Designing a nanobody against a DUF2019 domain-containing protein

Target, a DUF2019 domain-containing protein from Pseudobutyrivibrio: MTKIKSIEEIISIFSDFAEIKRDVFEGGDYKKLNRYEKKLVKIFKSFEENEEYGYYCIDELLNSHDIVILNKVATYCLALNYRVDDAENILRNIRDSKECGMSSLEAKWSLESWKKNGKFVIYRI

Starting nanobody (numbered sequentially, not by an antibody scheme): EVQLVESGGGLVQAGGSLRLSCVASGIILEDNIIAWYRQPPGNERDWVATIYAEDILYADSVKGRFTVSRDNAKNTLYLQMNSLEPEDTATYYCWDEQNNIWGQGTLVTVSS

The predicted pose of the binder on its target:
């Protein structure tokens, strides 16, 4: 069973992820982002293992104003089949926004993957 | 562990061609959303192209000059760059969107 983190820790980790990811697109440390993604996969696994906890964390994260966080958490929604209509709307809004930059392209491909497969894969074994 | 390794960069004169490779391990490229990005010296990373399954999309700046292909048996993605211009000078990266993993990049320098 994966260790459960507090909601404050979860919010902090996603905020750090968004900052690190933006830094990489500006020329920053891609290795840091690569390592941080492993941390996020562990969090996602804890949401799979603890459904009520996962839904609670996702609901809190969806209150974010950070499009990088919203983009990521919307894919968690798709992967868990939780709040799918909301996730699709979030991704469409990001895809169609002229101000979302590279997040717009990511949202486009996330939606296409979801549409094609009827599921969304966060990690592979 | 997911890894992406780019290669094939080098110095080329304007009008020339290069083919870049991105070799993947720990994933099956055919099943993932993979992109080519480039970072010109002192600038942000610019999107070049994305492939997902049989769908490919290109940035306007490279359409008609660059071609993405995938060799599933070798789990390798290619970027064929033709009619190179000095503005194409950059470090080229491949990126797995689903795993959020970047390769180390390969430098392409296009001289006038």
């Amino acid at each position: 069973m994966t260790k459960i983190k507090s909601i404050e820790e979860i919010i902090s980790i996603f905020s750090d992820f968004a900052e690190i990811k933006r830094d990489v697109f500006e020329g920053g440390d891609y290795k840091k982002l690569n390592r941080y993604e492993k941390k996020l996969v562990k969090i996602f696994k804890s949401f799979e293992e603890n459904e009520e906890y996962g839904y609670y964390c996702i609901d809190e994260l969806l209150n974010s104003h950070d499009i990088v966080i919203l983009n990521k958490v919307a894919t968690y929604c798709l992967a868990l089949n939780y709040r799918v209509d909301d996730a699709e709307n979030i991704l469409r809004n990001i895809r169609d926004s002229k101000e979302c930059g590279m997040s717009s392209l990511e949202a486009k491909w996330s939606l296409e993957s979801w549409k094609k497969n009827g599921k969304f894969v966060i990690y592979r074994i | 562990e997911v890894q992406l390794v780019e290669s094939g960069g080098g110095l080329v004169q304007a009008g020339g061609s290069l083919r870049l490779s991105c070799v993947a391990s720990g994933i099956i490229l055919e099943d993932n959303i993979i992109a080519w990005y480039r970072q010109p010296p002192g600038n942000e990373r610019d999107w070049v192209a994305t492939i997902y399954a049989e769908d490919i999309l290109y940035a306007d700046s490279v359409k008609g000059r660059f071609t993405v292909s995938r060799d599933n048996a070798k789990n390798t993605l290619y970027l064929q760059m033709n009619s190179l211009e000095p503005e194409d000078t950059a470090t080229y990266y491949c990126w797995d969107e689903q795993n959020n993993i970047w390769g180390q990049g390969t430098l392409v320098t296009v001289s006038s």

All structures and effects on binding described here are computed predictions, not measurements.

1. Does A53S/E97F make the starting binder stickier to the target? Prediction: No, less sticky. In CDR3, F97 trades a like-charge pairing with target E106 for packing against target E106, W109, S110 and F120. However, binder I33 and Y52 lose their contact with W109 as other residues gain it, so the ring may disturb the existing fit. In CDR2, S53 only grazes target K116, as alanine does. The starting design stays.

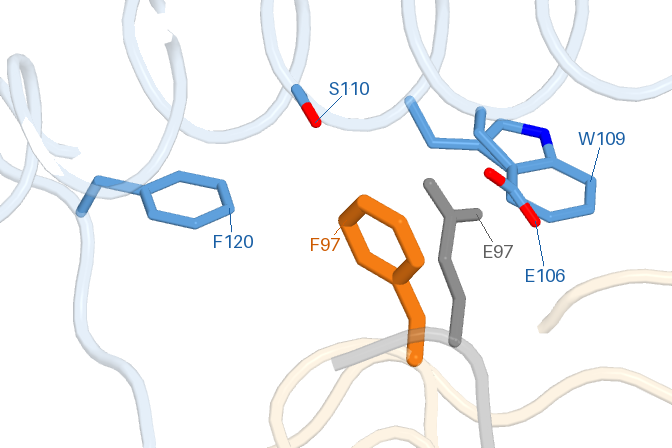
E97F beside target E106, W109, S110 and F120, with the old side chain gray, the new one orange and target residues blue. Each close-up shows one of several predicted models, with close polar atoms joined by dashes; the text follows the consensus of the predictions, so the two can differ.

2. Does Q98N leave the binder's affinity intact? Prediction: No, affinity actually increases, and by a lot. Q98 in CDR3 makes only glancing contacts. N98, one methylene shorter, rests against target F120 and hydrogen-bonds to the backbone of target V121, suggesting that the shorter reach places the amide well for this loop. This becomes the best design so far, the base for further substitutions and the standard for comparison.

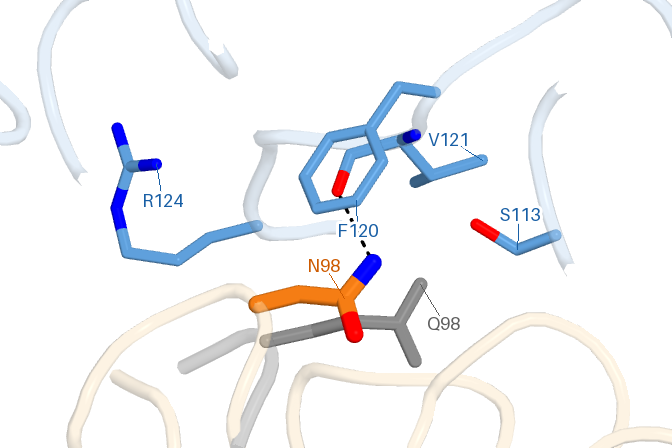
Q98N with target S113, F120, V121 and R124.

3. Is binding lost with E97Y? Prediction: Yes, binding declines sharply. Like the glutamate, Y97 touches target E106 and hydrogen-bonds to target S110, and it adds a hydrogen bond to the E106 backbone. These local contacts do not explain the decline, although the loss of a salt bridge between binder E54 and target K116 may contribute. E97 stays.

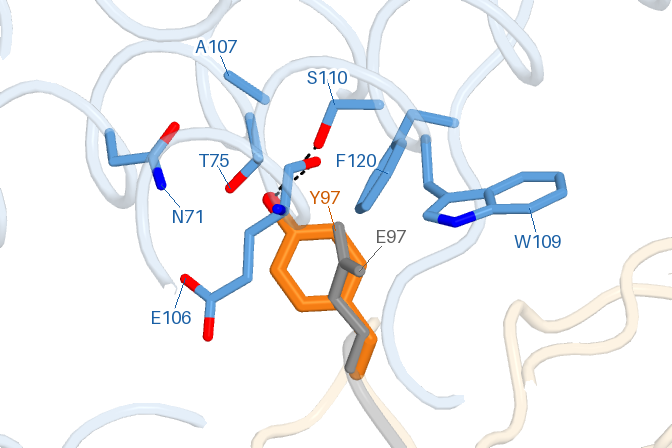
E97Y among target E106, W109, S110 and F120.

4. Could you let me know whether I28D/L57M is likely to hurt the interaction with the target? Prediction: Yes, it likely hurts it badly, and no reliable binding arrangement emerges. I28 in CDR1 has no lasting target contact, while L57 in CDR2 lies against target W109. A more flexible methionine might fit that ring less well, or the new charge might unsettle CDR1. Neither substitution is kept.

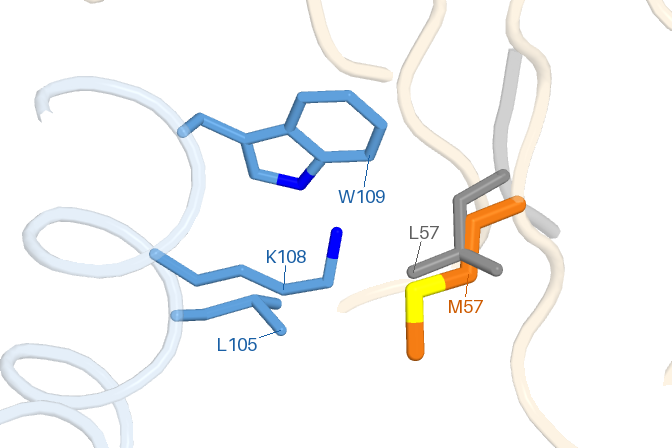
L57M near target L105, K108 and W109.

5. Is the E54D/D55T/N99D version a better binder than the best design so far? Prediction: No, it is a much poorer binder, with an uncertain placement on the target. In CDR2, E54 forms a salt bridge with target K116, which a shorter aspartate may struggle to reach, and D55 touches target W109. In CDR3, N99D puts an acid near target E37. Any of the three could be responsible, and all are dropped.

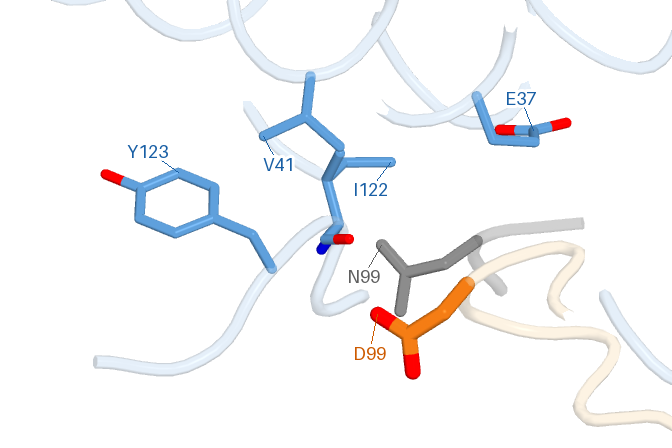
N99D with target E37, V41, I122 and Y123.

6. Is binding to the target enhanced by I33W/E97Y/I101S? Prediction: No, it is greatly diminished, and the complex cannot be modelled with confidence. I33 in CDR1 sits against target W109 and S113, where tryptophan may be too bulky. I101 in CDR3 leans on target N34 and E37, and serine offers less packing surface. E97Y is already unfavorable alone, so the other two cannot be judged. None is retained.

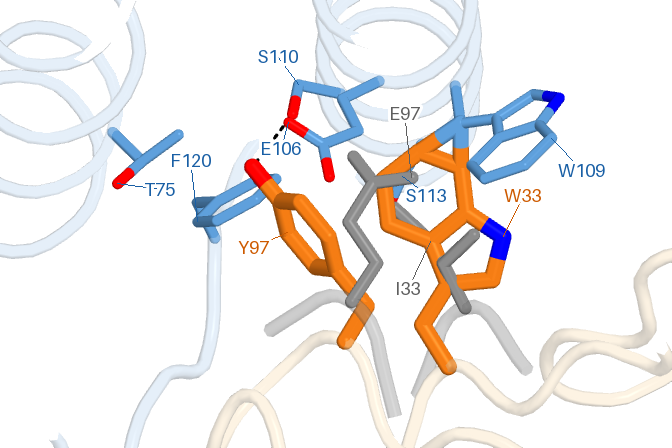
E97Y and I33W around target E106, W109, S110, S113 and F120.

7. Does D55F/E97H/N98Y make this binder stickier? Prediction: No, far less sticky, with no dependable fit. Rings replace small or flexible polar side chains that contact target W109 (from D55), E106 and S110 (from E97), and F120 and V121 (from N98). Crowding and lost hydrogen bonds are plausible causes, and the variant is set aside.

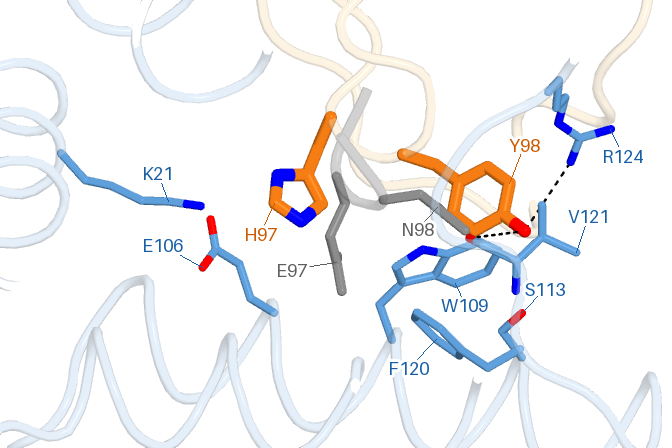
N98Y and E97H near target E106, W109, F120 and V121.

8. Does G26L/I101Y leave affinity intact? Prediction: No, affinity drops. Y101 keeps the isoleucine's contact with target N34 but loses the one with target E37, which binder N100 picks up. L26 in CDR1 merely brushes target R124, so it adds little while possibly restricting a backbone that glycine leaves flexible. Both are discarded.

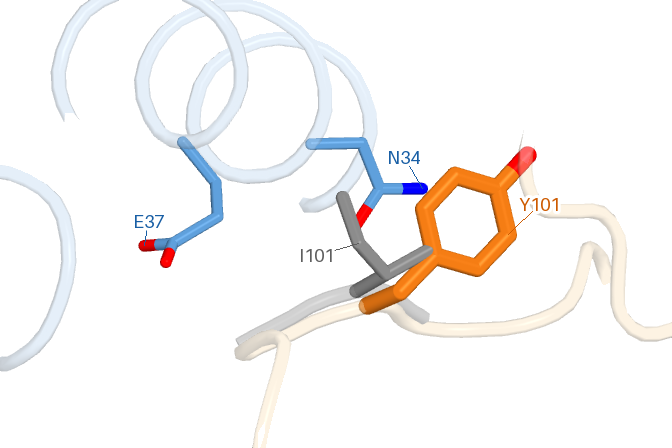
I101Y next to target N34 and E37.

9. Is binding lost with Y52N? Prediction: Yes, binding declines steeply, and the binder's position becomes uncertain. Y52 in CDR2 lies across target W109, S113 and K116 and hydrogen-bonds to target N117. Asparagine can also form hydrogen bonds, but probably lacks the reach and broad face needed to cover this stretch of helix. Y52 stays.

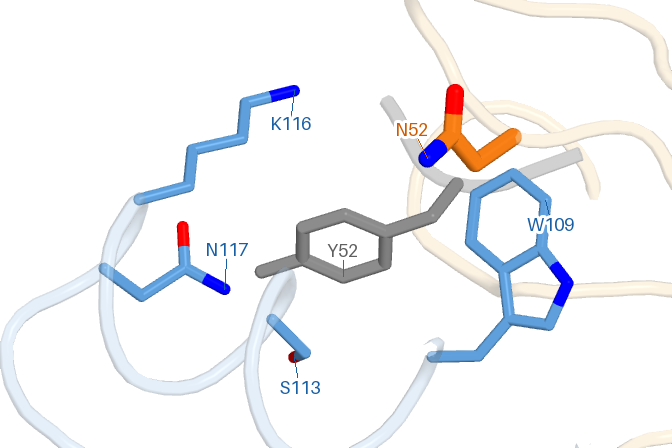
Y52N with target W109, S113, K116 and N117.

10. Would you tell me whether G26L/N98M is likely to hurt the interaction? Prediction: Yes, it likely does. M98 still meets target F120, but its side chain cannot make the amide's hydrogen bond to the target V121 backbone. Binder N100 also loses target F17 and K21 in favor of E37. L26 again contributes little contact and may share the blame. Neither goes forward.

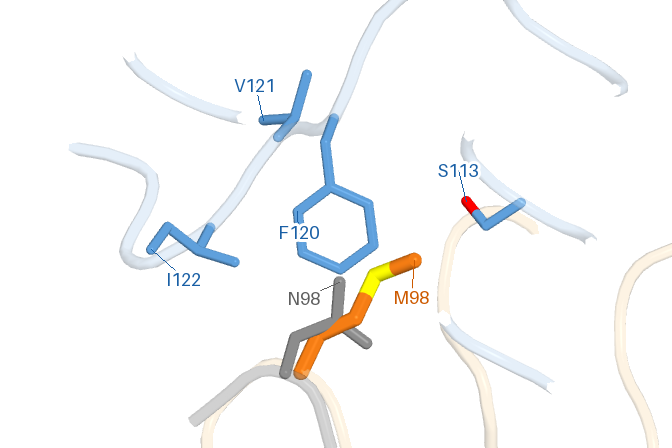
N98M beside target S113, F120, V121 and I122.

11. Is the I28W/W95Y/N100D version a better binder than the best design so far? Prediction: Yes, it is the better binder. In CDR3, D100 keeps touching target F17 and replaces a hydrogen bond to target K21 with salt bridges to both K21 and K72. These may outweigh its closeness to the target's acidic E37 and E106. Y95, also in CDR3, retains target F25 but gives up E106, and W28 makes no persistent contact. The salt bridges are a likely explanation, though no substitution is isolated. All three carry forward.

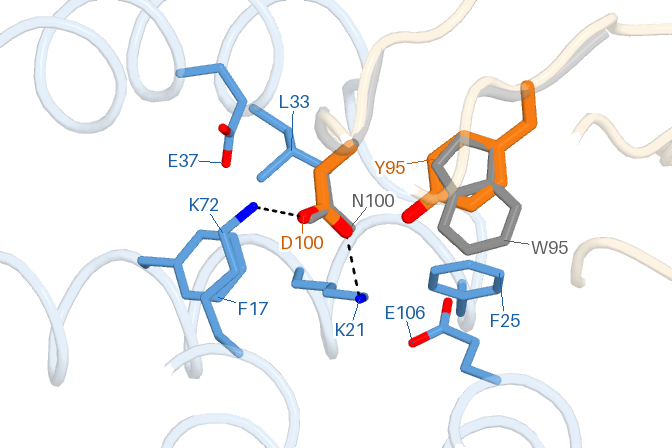
N100D and W95Y among target F17, K21, F25, E37, K72 and E106.

12. Is binding enhanced by N32H/A53E? Prediction: Yes, enhanced. A53 simply touches target K116, whereas E53 adds a salt bridge to it and a hydrogen bond to target N117, a natural match for an acid. H32 in CDR1 only skims target V121, as asparagine does, while binder W28 now reaches target R124. The contacts point toward E53, but the pair is only assessed together. Both join the best design so far.

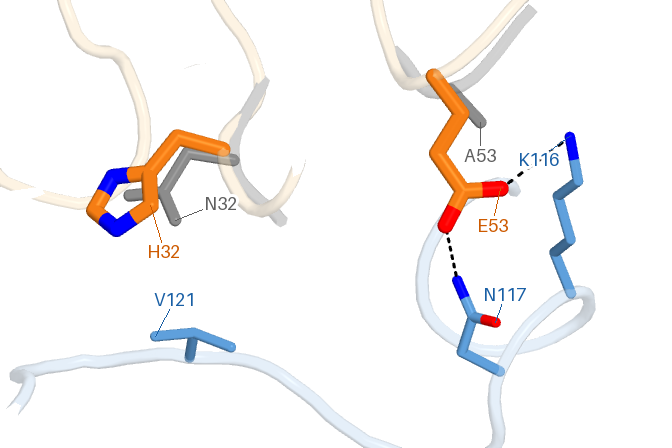
A53E and N32H with target K116, N117 and V121.

13. Does T50V/N98D make this binder stickier? Prediction: No, much less sticky, and no trustworthy complex results. T50 in CDR2 contacts target W109, and valine keeps its shape but removes the hydroxyl. Aspartate at 98 lacks the amide's hydrogen-bond donor, which may break the link to the target V121 backbone, and adds charge beside target F120. Both are rejected.

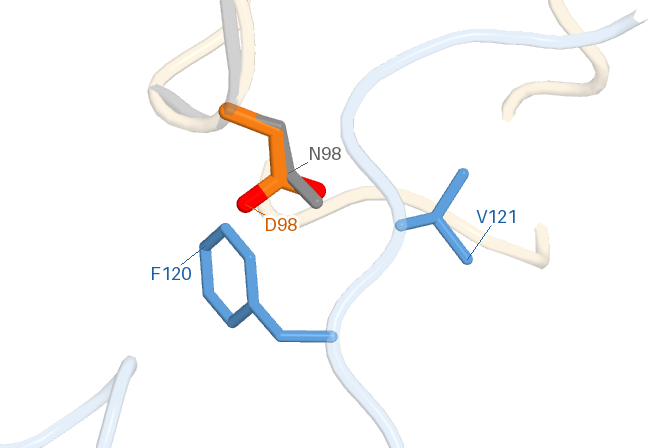
N98D near target F120 and V121, with the variant laid onto the earlier design's pose.

14. Does D100L leave affinity intact? Prediction: No, affinity drops heavily, and the binding arrangement is left unresolved. Leucine might seem suited to the neighboring target F17 and L33, but it cannot form D100's salt bridges with target K21 and K72. This site appears to need a polar partner for its lysines more than added hydrophobic surface. D100 stays.

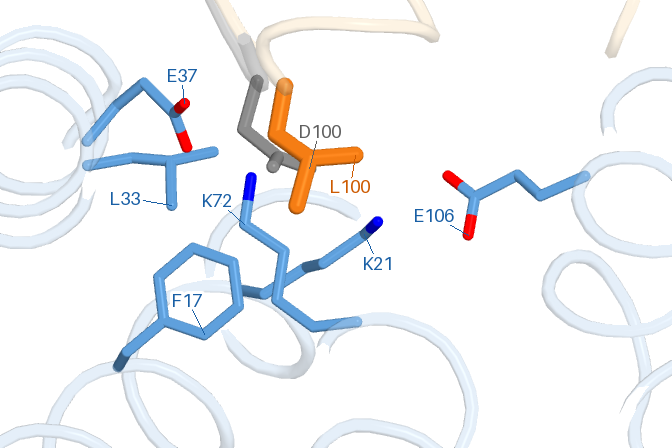
D100L surrounded by target F17, K21, L33 and K72.

15. Is binding lost with G26D/L57Y/I101E? Prediction: Yes, binding declines greatly. E101 still touches target N34 but brings a negative charge close to target E37, where isoleucine packs without repulsion, and binder D100 slips off target L33. Y57 preserves contact with target W109, and D26 remains peripheral. Repulsion is a plausible cause, though unproven, and the set is dropped.

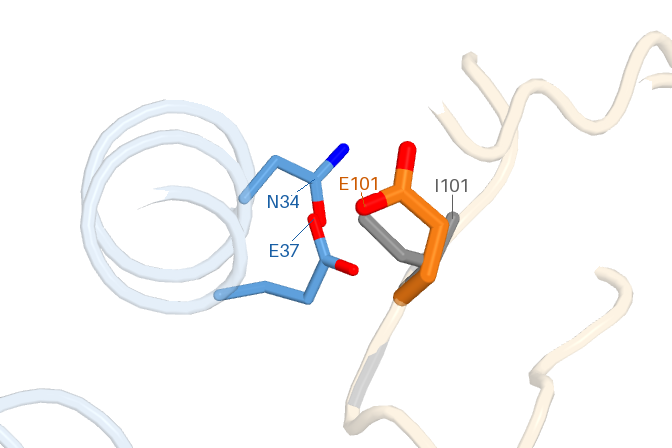
I101E beside target N34 and E37.

16. Could you check whether I33V/Y95N is likely to hurt the interaction? Prediction: Yes, it likely hurts it. V33 holds on to target W109 but no longer reaches S113, and N95 loses the tyrosine's packing against target F25. Binder N98 and D100 also lose contact with target K72 and L33, respectively. The smaller side chains probably leave the interface underfilled, and neither is adopted.

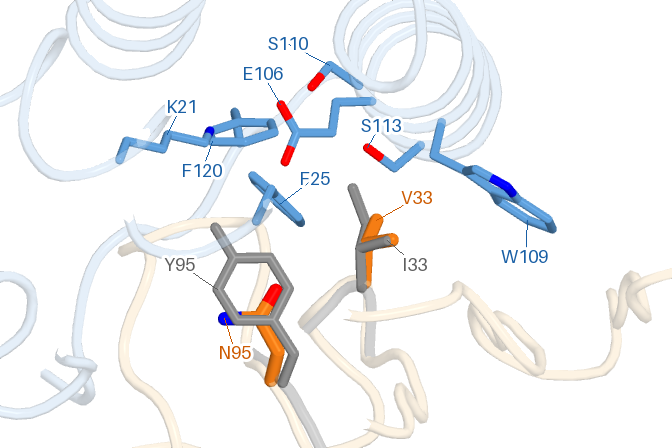
I33V and Y95N with target F25, W109 and S113.

17. Is the L57Y/Y95R/N99G version a better binder than the best design so far? Prediction: No, it is a far poorer binder. R95 gains a salt bridge with target E106, but sits near the positive target K21 and abandons target F25, as does binder framework residue R45. G99 loses the asparagine's hydrogen bond to the target I122 backbone. Y57 still touches target W109, although binder Y52 no longer does. The losses seem to outweigh the new bridge, and nothing is kept.

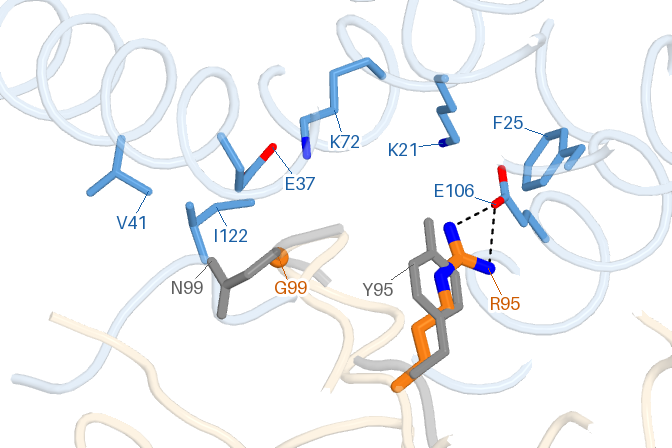
Y95R and N99G near target K21, F25, E106 and I122.

18. Is binding enhanced by D31N/D100Y/I101A? Prediction: No, it is strongly diminished, with no convincing placement of the binder. The substitutions remove the charges that pair D31 in CDR1 with target R124 and D100 with target K21 and K72, and trim the side chain resting on target N34 and E37. The result agrees with step 14, but the causes cannot be separated. All three are discarded.

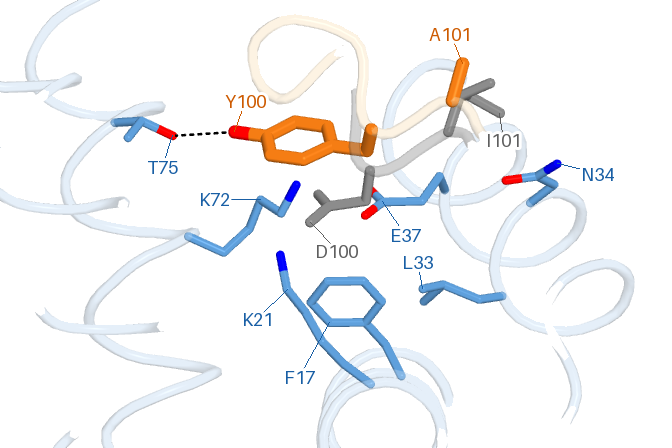
D100Y and I101A among target F17, K21, N34, E37 and K72.

The best design overall comes from step 12 and carries I28W/N32H/A53E/W95Y/Q98N/N100D. It is predicted to bind far better than the starting nanobody, with a confidently modelled interface.

Final sequence: EVQLVESGGGLVQAGGSLRLSCVASGIWLEDHIIAWYRQPPGNERDWVATIYEEDILYADSVKGRFTVSRDNAKNTLYLQMNSLEPEDTATYYCYDENNDIWGQGTLVTVSS

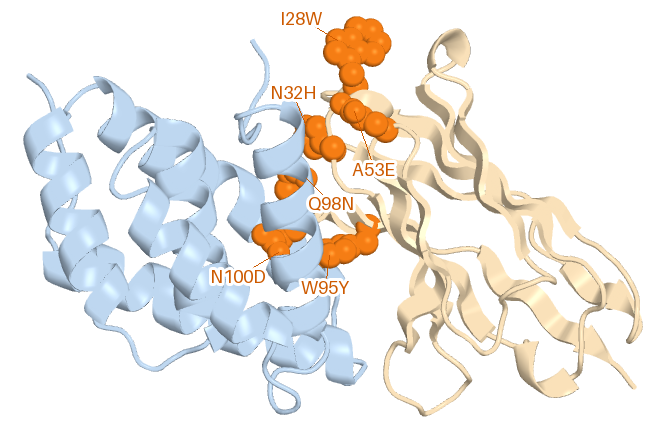
The final complex, with the target pale blue, the binder pale orange and side chains that differ from the start shown as orange spheres.

What does this target want from a binder? The predictions favor acids facing its exposed positive charges: binder D100 for target K21 and K72, binder E53, E54 and D55 for target K116, and binder D31 for target R124. They favor asparagine at binder 98, which, along with N99, hydrogen-bonds to the backbone of the target's V121–I122 loop. They also favor well-fitted packing, with binder Y52, I33, T50 and L57 around target W109, and an aromatic at binder 95 joining framework Y37, R45 and W102 on target F25. Single substitutions give the firmest support to Y52, E97, N98 and D100.

The predictions disfavor tyrosine at binder 97, leucine at 100 and asparagine at 52. Less certainly, because the evidence comes from combined substitutions, they disfavor other rings at 97, smaller side chains at 33 and 95, and an acid at 101 beside target E37. Added contacts alone do not guarantee stronger predicted binding.